Interviewer: The target is the VapC9 PIN-like domain-containing protein from a Micrarchaeota archaeon.

Target sequence: MKILVDTNILLALVEARVDIVALAQDVFPEAGFCVMRQTIEEIKAKRPTALMLIEGYLAKNKFSTIPGQGKADDLILQWASREGAAVATLDFALKKRLKKAGVQVISVKNNKLIL

Starting binder sequence: MIEELKARIIDLGLGKDEPETEAQRRRRERAFDEAVEFLDRYGEEYGENAPPERQIRFLRRLLARLEAVQ

Computed backbone of the complex, before any changes:
Amino acid sequence: MKILVDTNILLALVEARVDIVALAQDVFPEAGFCVMRQTIEEIKAKRPTALMLIEGYLAKNKFSTIPGQGKADDLILQWASREGAAVATLDFALKKRLKKAGVQVISVKNNKLIL
Amino acid sequence: MIEELKARIIDLGLGKDEPETEAQRRRRERAFDEAVEFLDRYGEEYGENAPPERQIRFLRRLLARLEAVQ
Repeated sequence: MKILVDTNILLALVEARVDIVALAQDVFPEAGFCVMRQTIEEIKAKRPTALMLIEGYLAKNKFSTIPGQGKADDLILQWASREGAAVATLDFALKKRLKKAGVQVISVKNNKLIL
Repeated sequence: MIEELKARIIDLGLGKDEPETEAQRRRRERAFDEAVEFLDRYGEEYGENAPPERQIRFLRRLLARLEAVQ
């Protein structure tokens, strides 16, 4: 199983000490983790200092980086649908789009995974 | 070296795979939050555009802050 992790989840690492990998592996022990290249660029634009630690986190947890150009939400939807991957996000609008497309959505509340 | 320092900072800040008391957890979480504040204040100067040796020095300072709480 692959889990594609969105910008707002990765920012929560430094903003709220959310360890998405640990939380997800508790439920999905065999999960692999992915991030869109566009997501990394979005973090760099929004919170460049946080990127320093987030890059370490991505490397430590062996995230695969998915190439692509265009709007991040569209790329996430297209790639996750094609690959049968789950998407971890806090964005309510993206969550609605993913559910309509039959993509499994993972969210976080109070440092707990929400399916 | 740079990636190893980043990974070590994350490991210490998010907690080891070890039992903790609530007091230990609070100290570790406070230390991580303080490291993030320090990163926000000074980190742009020492980010990816800085020479590698300056990045290493900055990351070692962050790491030392977290190690002092252990």

Designer: All the structures and outcomes we discuss are computed, and none comes from an experiment.

Interviewer: The first mutant changes the binder's Lys6 to Ile and Asp40 to Glu. What happens?

Designer: Predicted binding is weaker, so the starting design remains the parent. In the first helix, Ile6 lies against the target's Met52 and Leu53 but cannot make lysine's salt bridge to Glu55. In the second, Glu40 keeps the salt bridge to the target's Arg47 but loses the hydrogen bond to Thr49. Either loss could contribute.

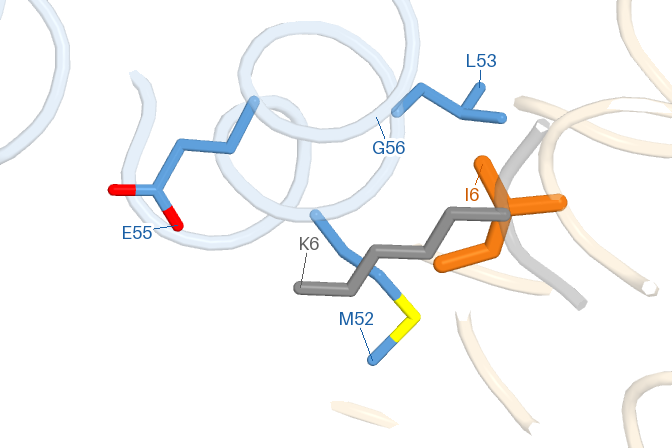
Lys6 to Ile near the target's Met52, Leu53, Glu55 and Gly56, with old side chains gray, new ones orange and target residues blue in all close-ups. Dashes in these pictures mark polar contacts in a single prediction; some don't hold up in repeat predictions, and the text doesn't count them.

Interviewer: What about Leu39 to Met, Glu48 to Tyr and Gln55 to Arg?

Designer: This mutant is also predicted to bind more weakly. Met39 covers the target's Thr49, Met52 and Leu53, just as leucine does. In a binder loop, Tyr48 trades a salt bridge with the target's Lys44 for packing against Lys44 and Met52, perhaps a poor exchange. Position 55, in the third helix, makes no lasting contact either way.

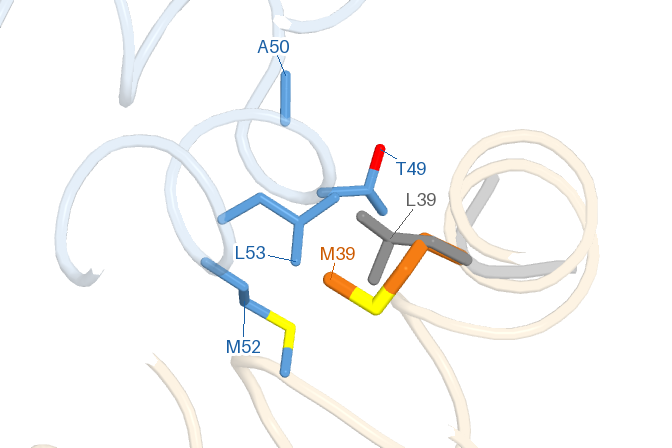
Leu39 to Met beside the target's Thr49, Ala50, Met52 and Leu53.

Interviewer: And Asp11 to Tyr, Leu14 to Trp and Gly43 to Gln?

Designer: Predicted binding is far weaker, with no reliable placement of the binder. In the parent, Asp11 pairs with the target's Lys60, Leu14 nestles against its Leu13, Arg17 and Asp19, and Gly43 grazes Thr49 and Met52. All three replacements are bulkier, so crowding is plausible, but I can't single one out.

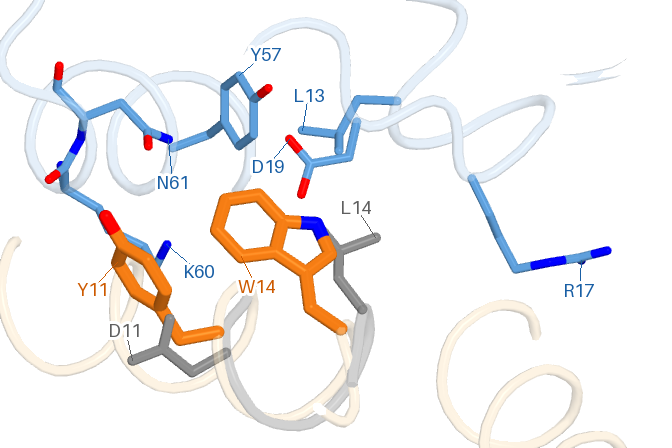
Leu14 to Trp and Asp11 to Tyr, overlaid on the parent's pose near the target's Leu13, Arg17, Asp19 and Lys60.

Interviewer: How do Ile9 to Leu and Glu48 to Ala fare?

Designer: They weaken predicted binding. Leu9 preserves the first helix's contact with the target's Leu53, but Ala48 gives up the salt bridge to Lys44. New contacts from the binder's Lys16 to the target's Lys60 and Asn61 apparently don't compensate. Both replacements of Glu48 remove that bridge, which hints at its value, though neither comes alone.

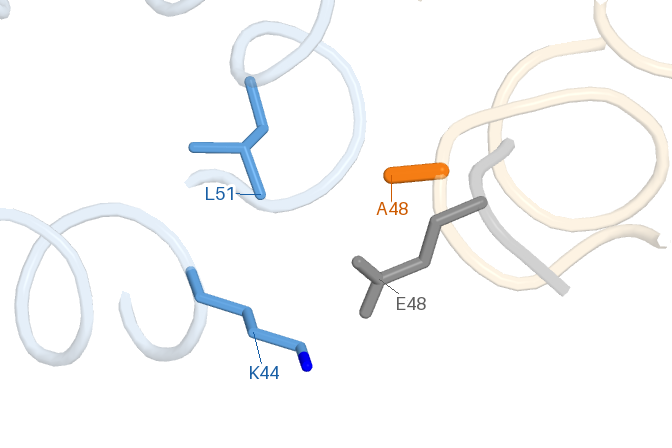
Glu48 to Ala with the target's Lys44 and Leu51.

Interviewer: Suppose we combine Lys6 to Phe, Ala7 to Arg and Glu29 to Gln.

Designer: Binding is predicted to be much weaker, and the binder finds no dependable position. The mutations remove the charges that pair Lys6 with the target's Glu55 and Glu29, in the second helix, with its Arg17. They also put a positive side chain where Ala7 meets the target's Lys60. Any of these could hurt.

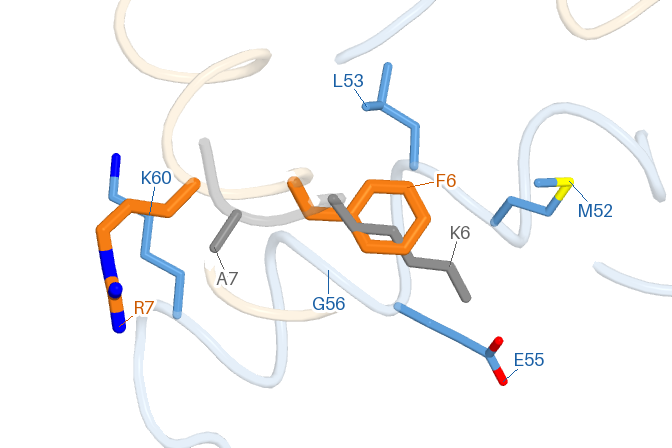
Lys6 to Phe and Ala7 to Arg near the target's Met52, Leu53, Glu55, Gly56 and Lys60.

Interviewer: What does Asp33 to Glu do by itself?

Designer: Predicted binding weakens. The salt bridge from the second helix to the target's Arg17 survives, but the binder's nearby Val36 loses contact with the target's Val14. The longer acid may nudge the helix, so matching the charge seems not to be enough.

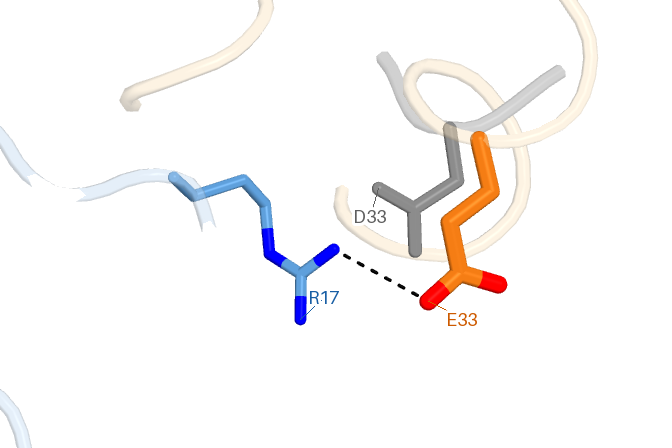
Asp33 to Glu beside the target's Arg17.

Interviewer: How about Asp11 to Tyr with Glu29 to Asp?

Designer: The prediction is weaker binding than the parent's. Asp29 still pairs with the target's Arg17. Tyr11 rests against Lys60 but has no charge for a salt bridge, and the binder's Ile10 slips off the target's Tyr57. I suspect the lost charge pair, though the mutations aren't separated.

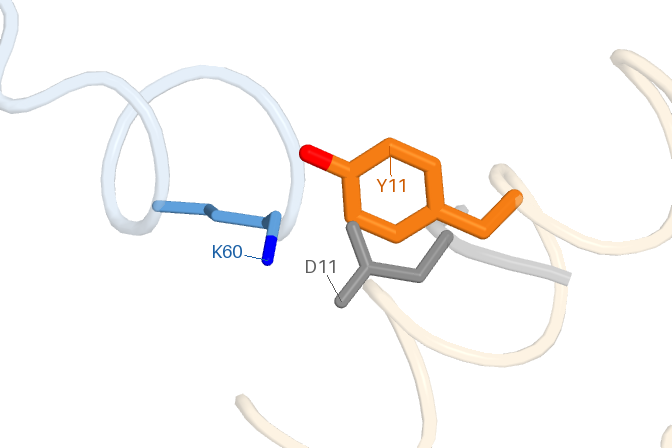
Asp11 to Tyr beside the target's Lys60.

Interviewer: What comes of Glu3 to His and Asp40 to Glu?

Designer: Predicted binding is stronger, and this mutant becomes the parent. Glu40 holds the salt bridge to the target's Arg47, without the hydrogen bond to Thr49. Position 3, early in the first helix, only brushes the target before and after. Removing an acid near the target's Glu55 might ease repulsion, but the contacts don't really explain the gain.

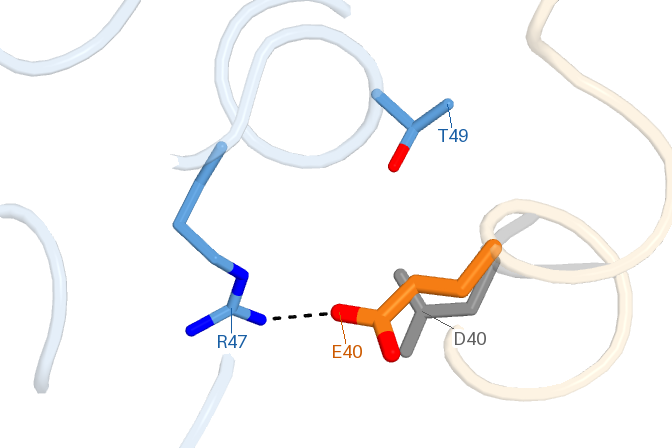
Asp40 to Glu with the target's Arg47 and Thr49.

Interviewer: On that parent, what about Ala7 to Arg, Phe32 to Val and Glu40 to Asp?

Designer: Predicted binding falls sharply, and no trustworthy arrangement emerges. Asp40 already pairs with the target's Arg47 in the starting design, so the other mutations seem likelier causes. Val32 removes the second helix's aromatic ring from against the target's Arg17, while Arg7 again brings positive charge toward Lys60.

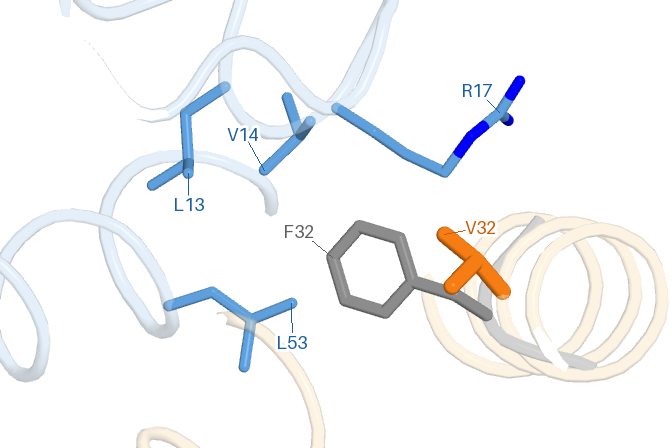
Phe32 to Val, overlaid on the parent's pose near the target's Leu13, Val14, Arg17 and Leu53.

Interviewer: And Ala7 to Arg, Leu14 to Phe and Glu40 to Asp?

Designer: That is far weaker in predicted binding too. Asp40 regains its hydrogen bond to the target's Thr49, but Arg7 only skims Gly56 and Lys60. Phe14 keeps leucine's contacts with the target's Leu13 and Asp19 while losing Arg17. The larger residues may keep the first helix from seating well.

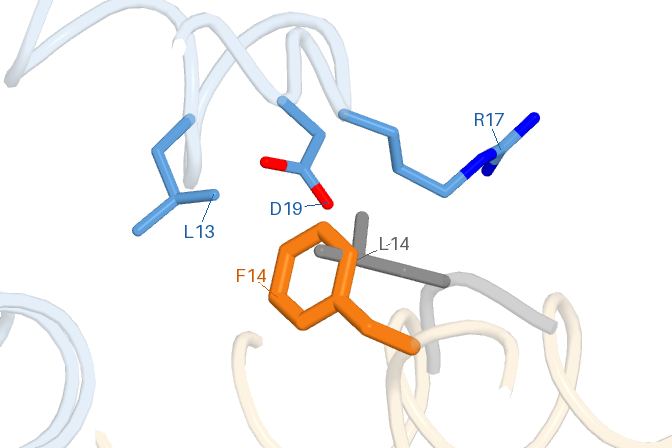
Leu14 to Phe among the target's Leu13, Arg17 and Asp19.

Interviewer: What happens with Lys6 to Ile, Glu18 to Gly and Phe32 to Tyr?

Designer: Predicted binding strengthens, giving a new parent. Tyr32 stays against the target's Arg17, and its hydroxyl adds a hydrogen bond to the backbone of Leu13. Ile6 trades the Glu55 salt bridge for broader packing across the target's Met52, Leu53 and Gly56. Position 18, in a loop, has no persistent contact before or after. The credit can't be divided, and since Ile6 also appears in the first mutant, its surroundings may matter.

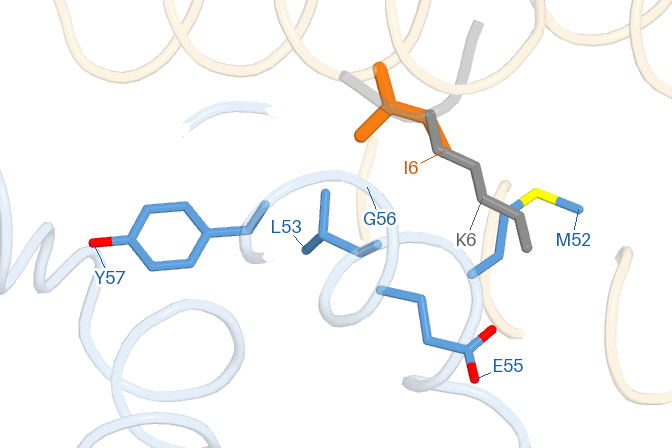
Lys6 to Ile near the target's Met52, Leu53, Glu55, Gly56 and Tyr57.

Interviewer: What if the only mutation is Tyr32 to Leu?

Designer: Predicted binding becomes much weaker, with no convincing model of the complex. Leucine is hydrophobic, but it has neither a flat ring to lay against the target's Arg17 nor a hydroxyl for the backbone of Leu13. Hydrophobicity alone seems insufficient here.

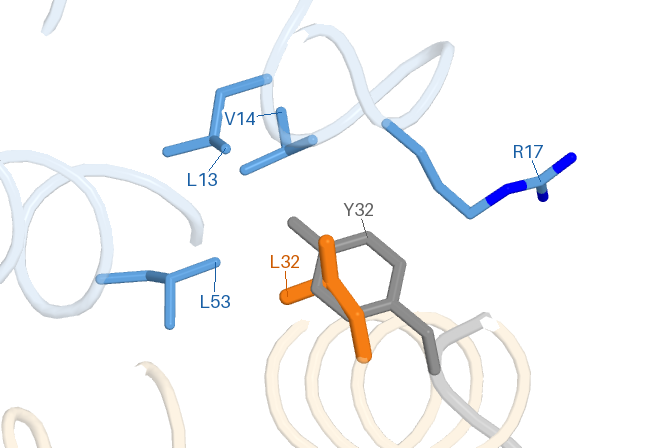
Tyr32 to Leu near the target's Leu13, Val14, Arg17 and Leu53.

Interviewer: And Tyr32 to Gln together with Val36 to Ile?

Designer: Again predicted binding is far weaker, and the binder's placement is uncertain. Glutamine can form hydrogen bonds but lacks the ring. Ile36 adds bulk where valine meets the target's Val14, so it may share the blame.

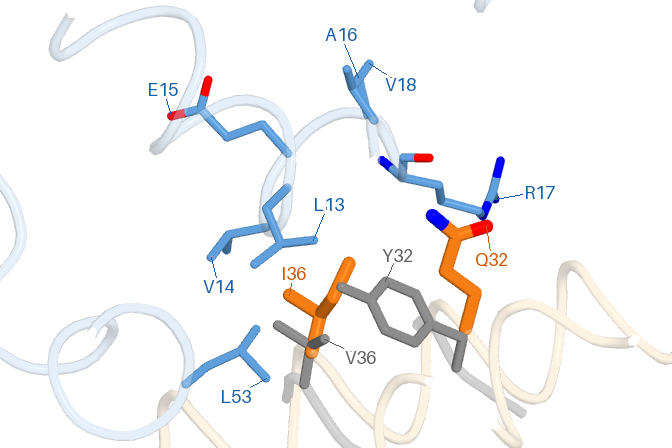
Tyr32 to Gln and Val36 to Ile, overlaid on the parent's pose near the target's Leu13, Val14, Arg17 and Leu53.

Interviewer: How does Tyr32 to Glu do?

Designer: It greatly weakens predicted binding and leaves no reliable fit. An acid could in principle pair with the target's Arg17, but that apparently can't replace tyrosine's contacts. Only phenylalanine and tyrosine give a well-defined complex here, so I infer that the aromatic ring is what matters.

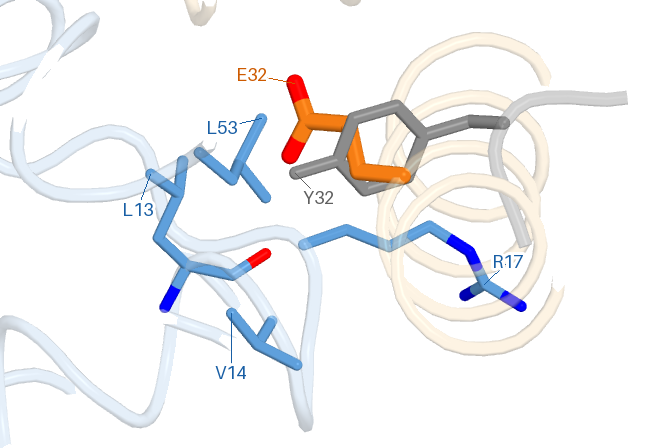
Tyr32 to Glu, overlaid on the parent's pose near the target's Leu13, Val14, Arg17 and Leu53.

Interviewer: What about Ile6 to Phe?

Designer: Much weaker binding is predicted. Phe6 still touches the target's Met52 and Leu53 but loses Gly56. The binder's Leu39 also comes away from Leu53, and its Glu40 from Thr49. A rigid ring may be too broad for this spot between the helices.

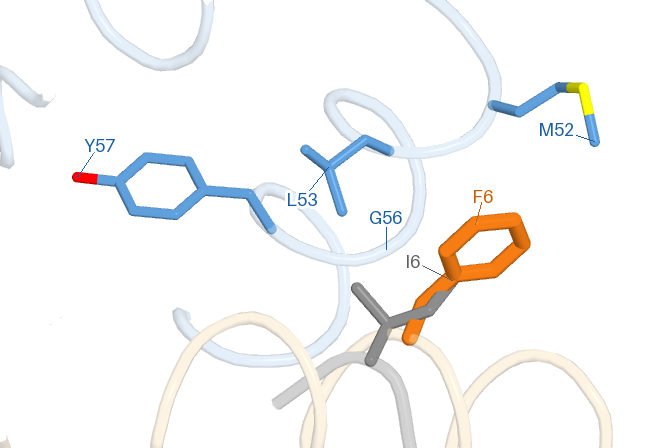
Ile6 to Phe near the target's Met52, Leu53, Gly56 and Tyr57.

Interviewer: And Ala7 to Arg on its own?

Designer: Predicted binding drops steeply. Both residues lie against the target's Lys60, so the contacts don't account for it. Repulsion between positive charges, or simple bulk, is a reasonable guess. Either fits the large predicted loss in every mutant carrying Arg7.

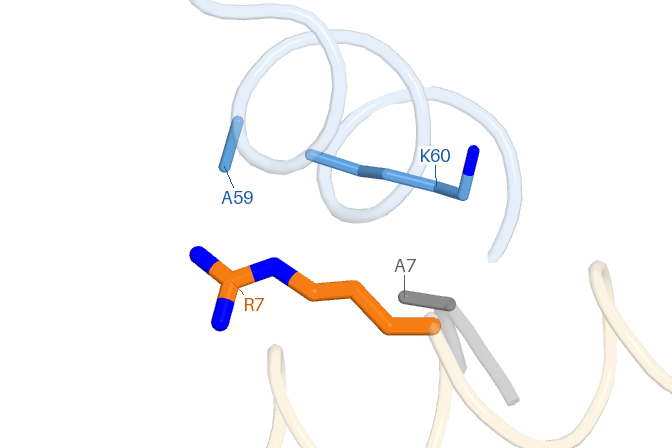
Ala7 to Arg beside the target's Ala59 and Lys60.

Interviewer: What does Leu59 to Trp do?

Designer: It gives stronger predicted binding and is kept in the new parent. From the third helix, leucine hardly reaches the target's Met52, whereas tryptophan packs against both Met52 and Leu53. The binder's Ile6 loses Met52, but the large ring probably covers this hydrophobic patch more fully.

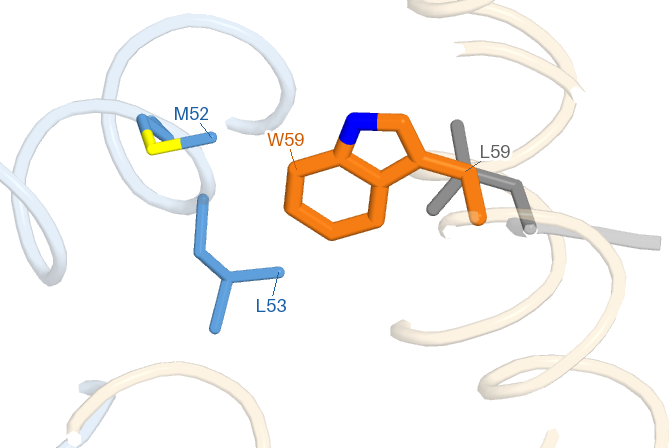
Leu59 to Trp with the target's Met52 and Leu53.

Interviewer: How about Ile6 to Leu, Ile9 to Tyr and Glu29 to Gln?

Designer: Predicted binding is far weaker, and the binder shifts on the target. Leu6 only grazes the target's Leu53, where isoleucine sits against both Leu53 and Gly56. Tyr9 loses even a light touch on Leu53, and Gln29 lets go of Arg17. The responsible mutation isn't isolated.

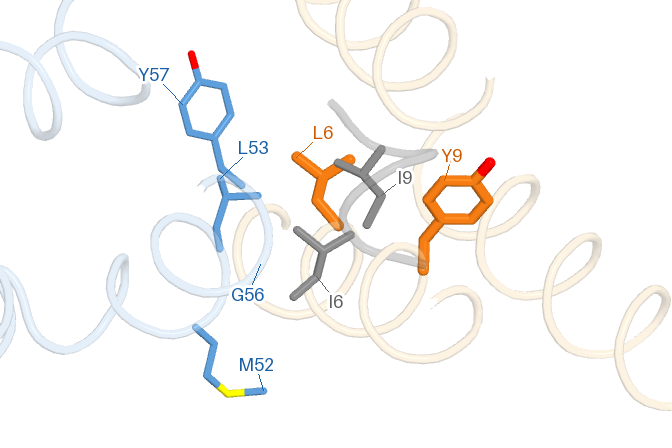
Ile6 to Leu and Ile9 to Tyr near the target's Met52, Leu53, Gly56 and Tyr57.

Interviewer: Which design comes out best?

Designer: The one carrying Glu3 to His, Lys6 to Ile, Glu18 to Gly, Phe32 to Tyr, Asp40 to Glu and Leu59 to Trp. Its modelled interface is well defined, and its predicted binding is far stronger than the starting design's.

Final binder sequence: MIHELIARIIDLGLGKDGPETEAQRRRRERAYDEAVEFLERYGEEYGENAPPERQIRFWRRLLARLEAVQ

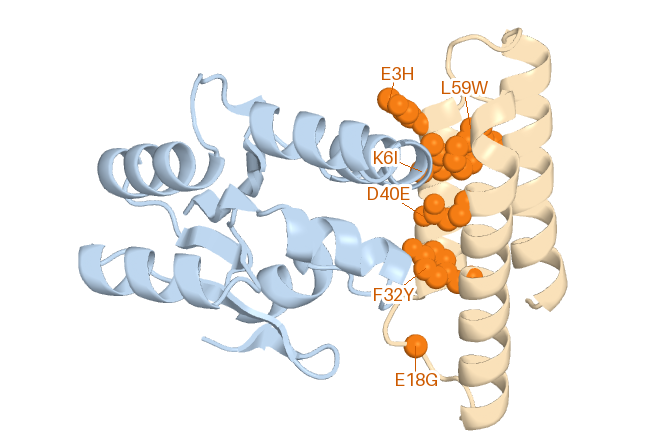
The whole final complex, with the target pale blue, the binder pale orange and side chains that differ from the start as orange spheres.

Interviewer: So what does this target want from a binder?

Designer: The predictions favor hydrophobic cover for the target helix bearing Met52, Leu53, Gly56 and Tyr57, supplied by the binder's Ile6, Ile10, Leu39 and Trp59. They also favor an aromatic ring at binder position 32 against the target's Arg17, with tyrosine adding a hydrogen bond to the backbone of Leu13, and the binder's Leu14 packed nearby.

Around that core, acids meet the target's positive residues: Asp11 pairs with Lys60, Asp33 with Arg17 and Glu40 with Arg47. In the binder, the predictions argue against arginine in place of the small Ala7, phenylalanine at 6, lengthening Asp33 and, above all, giving up the ring at 32.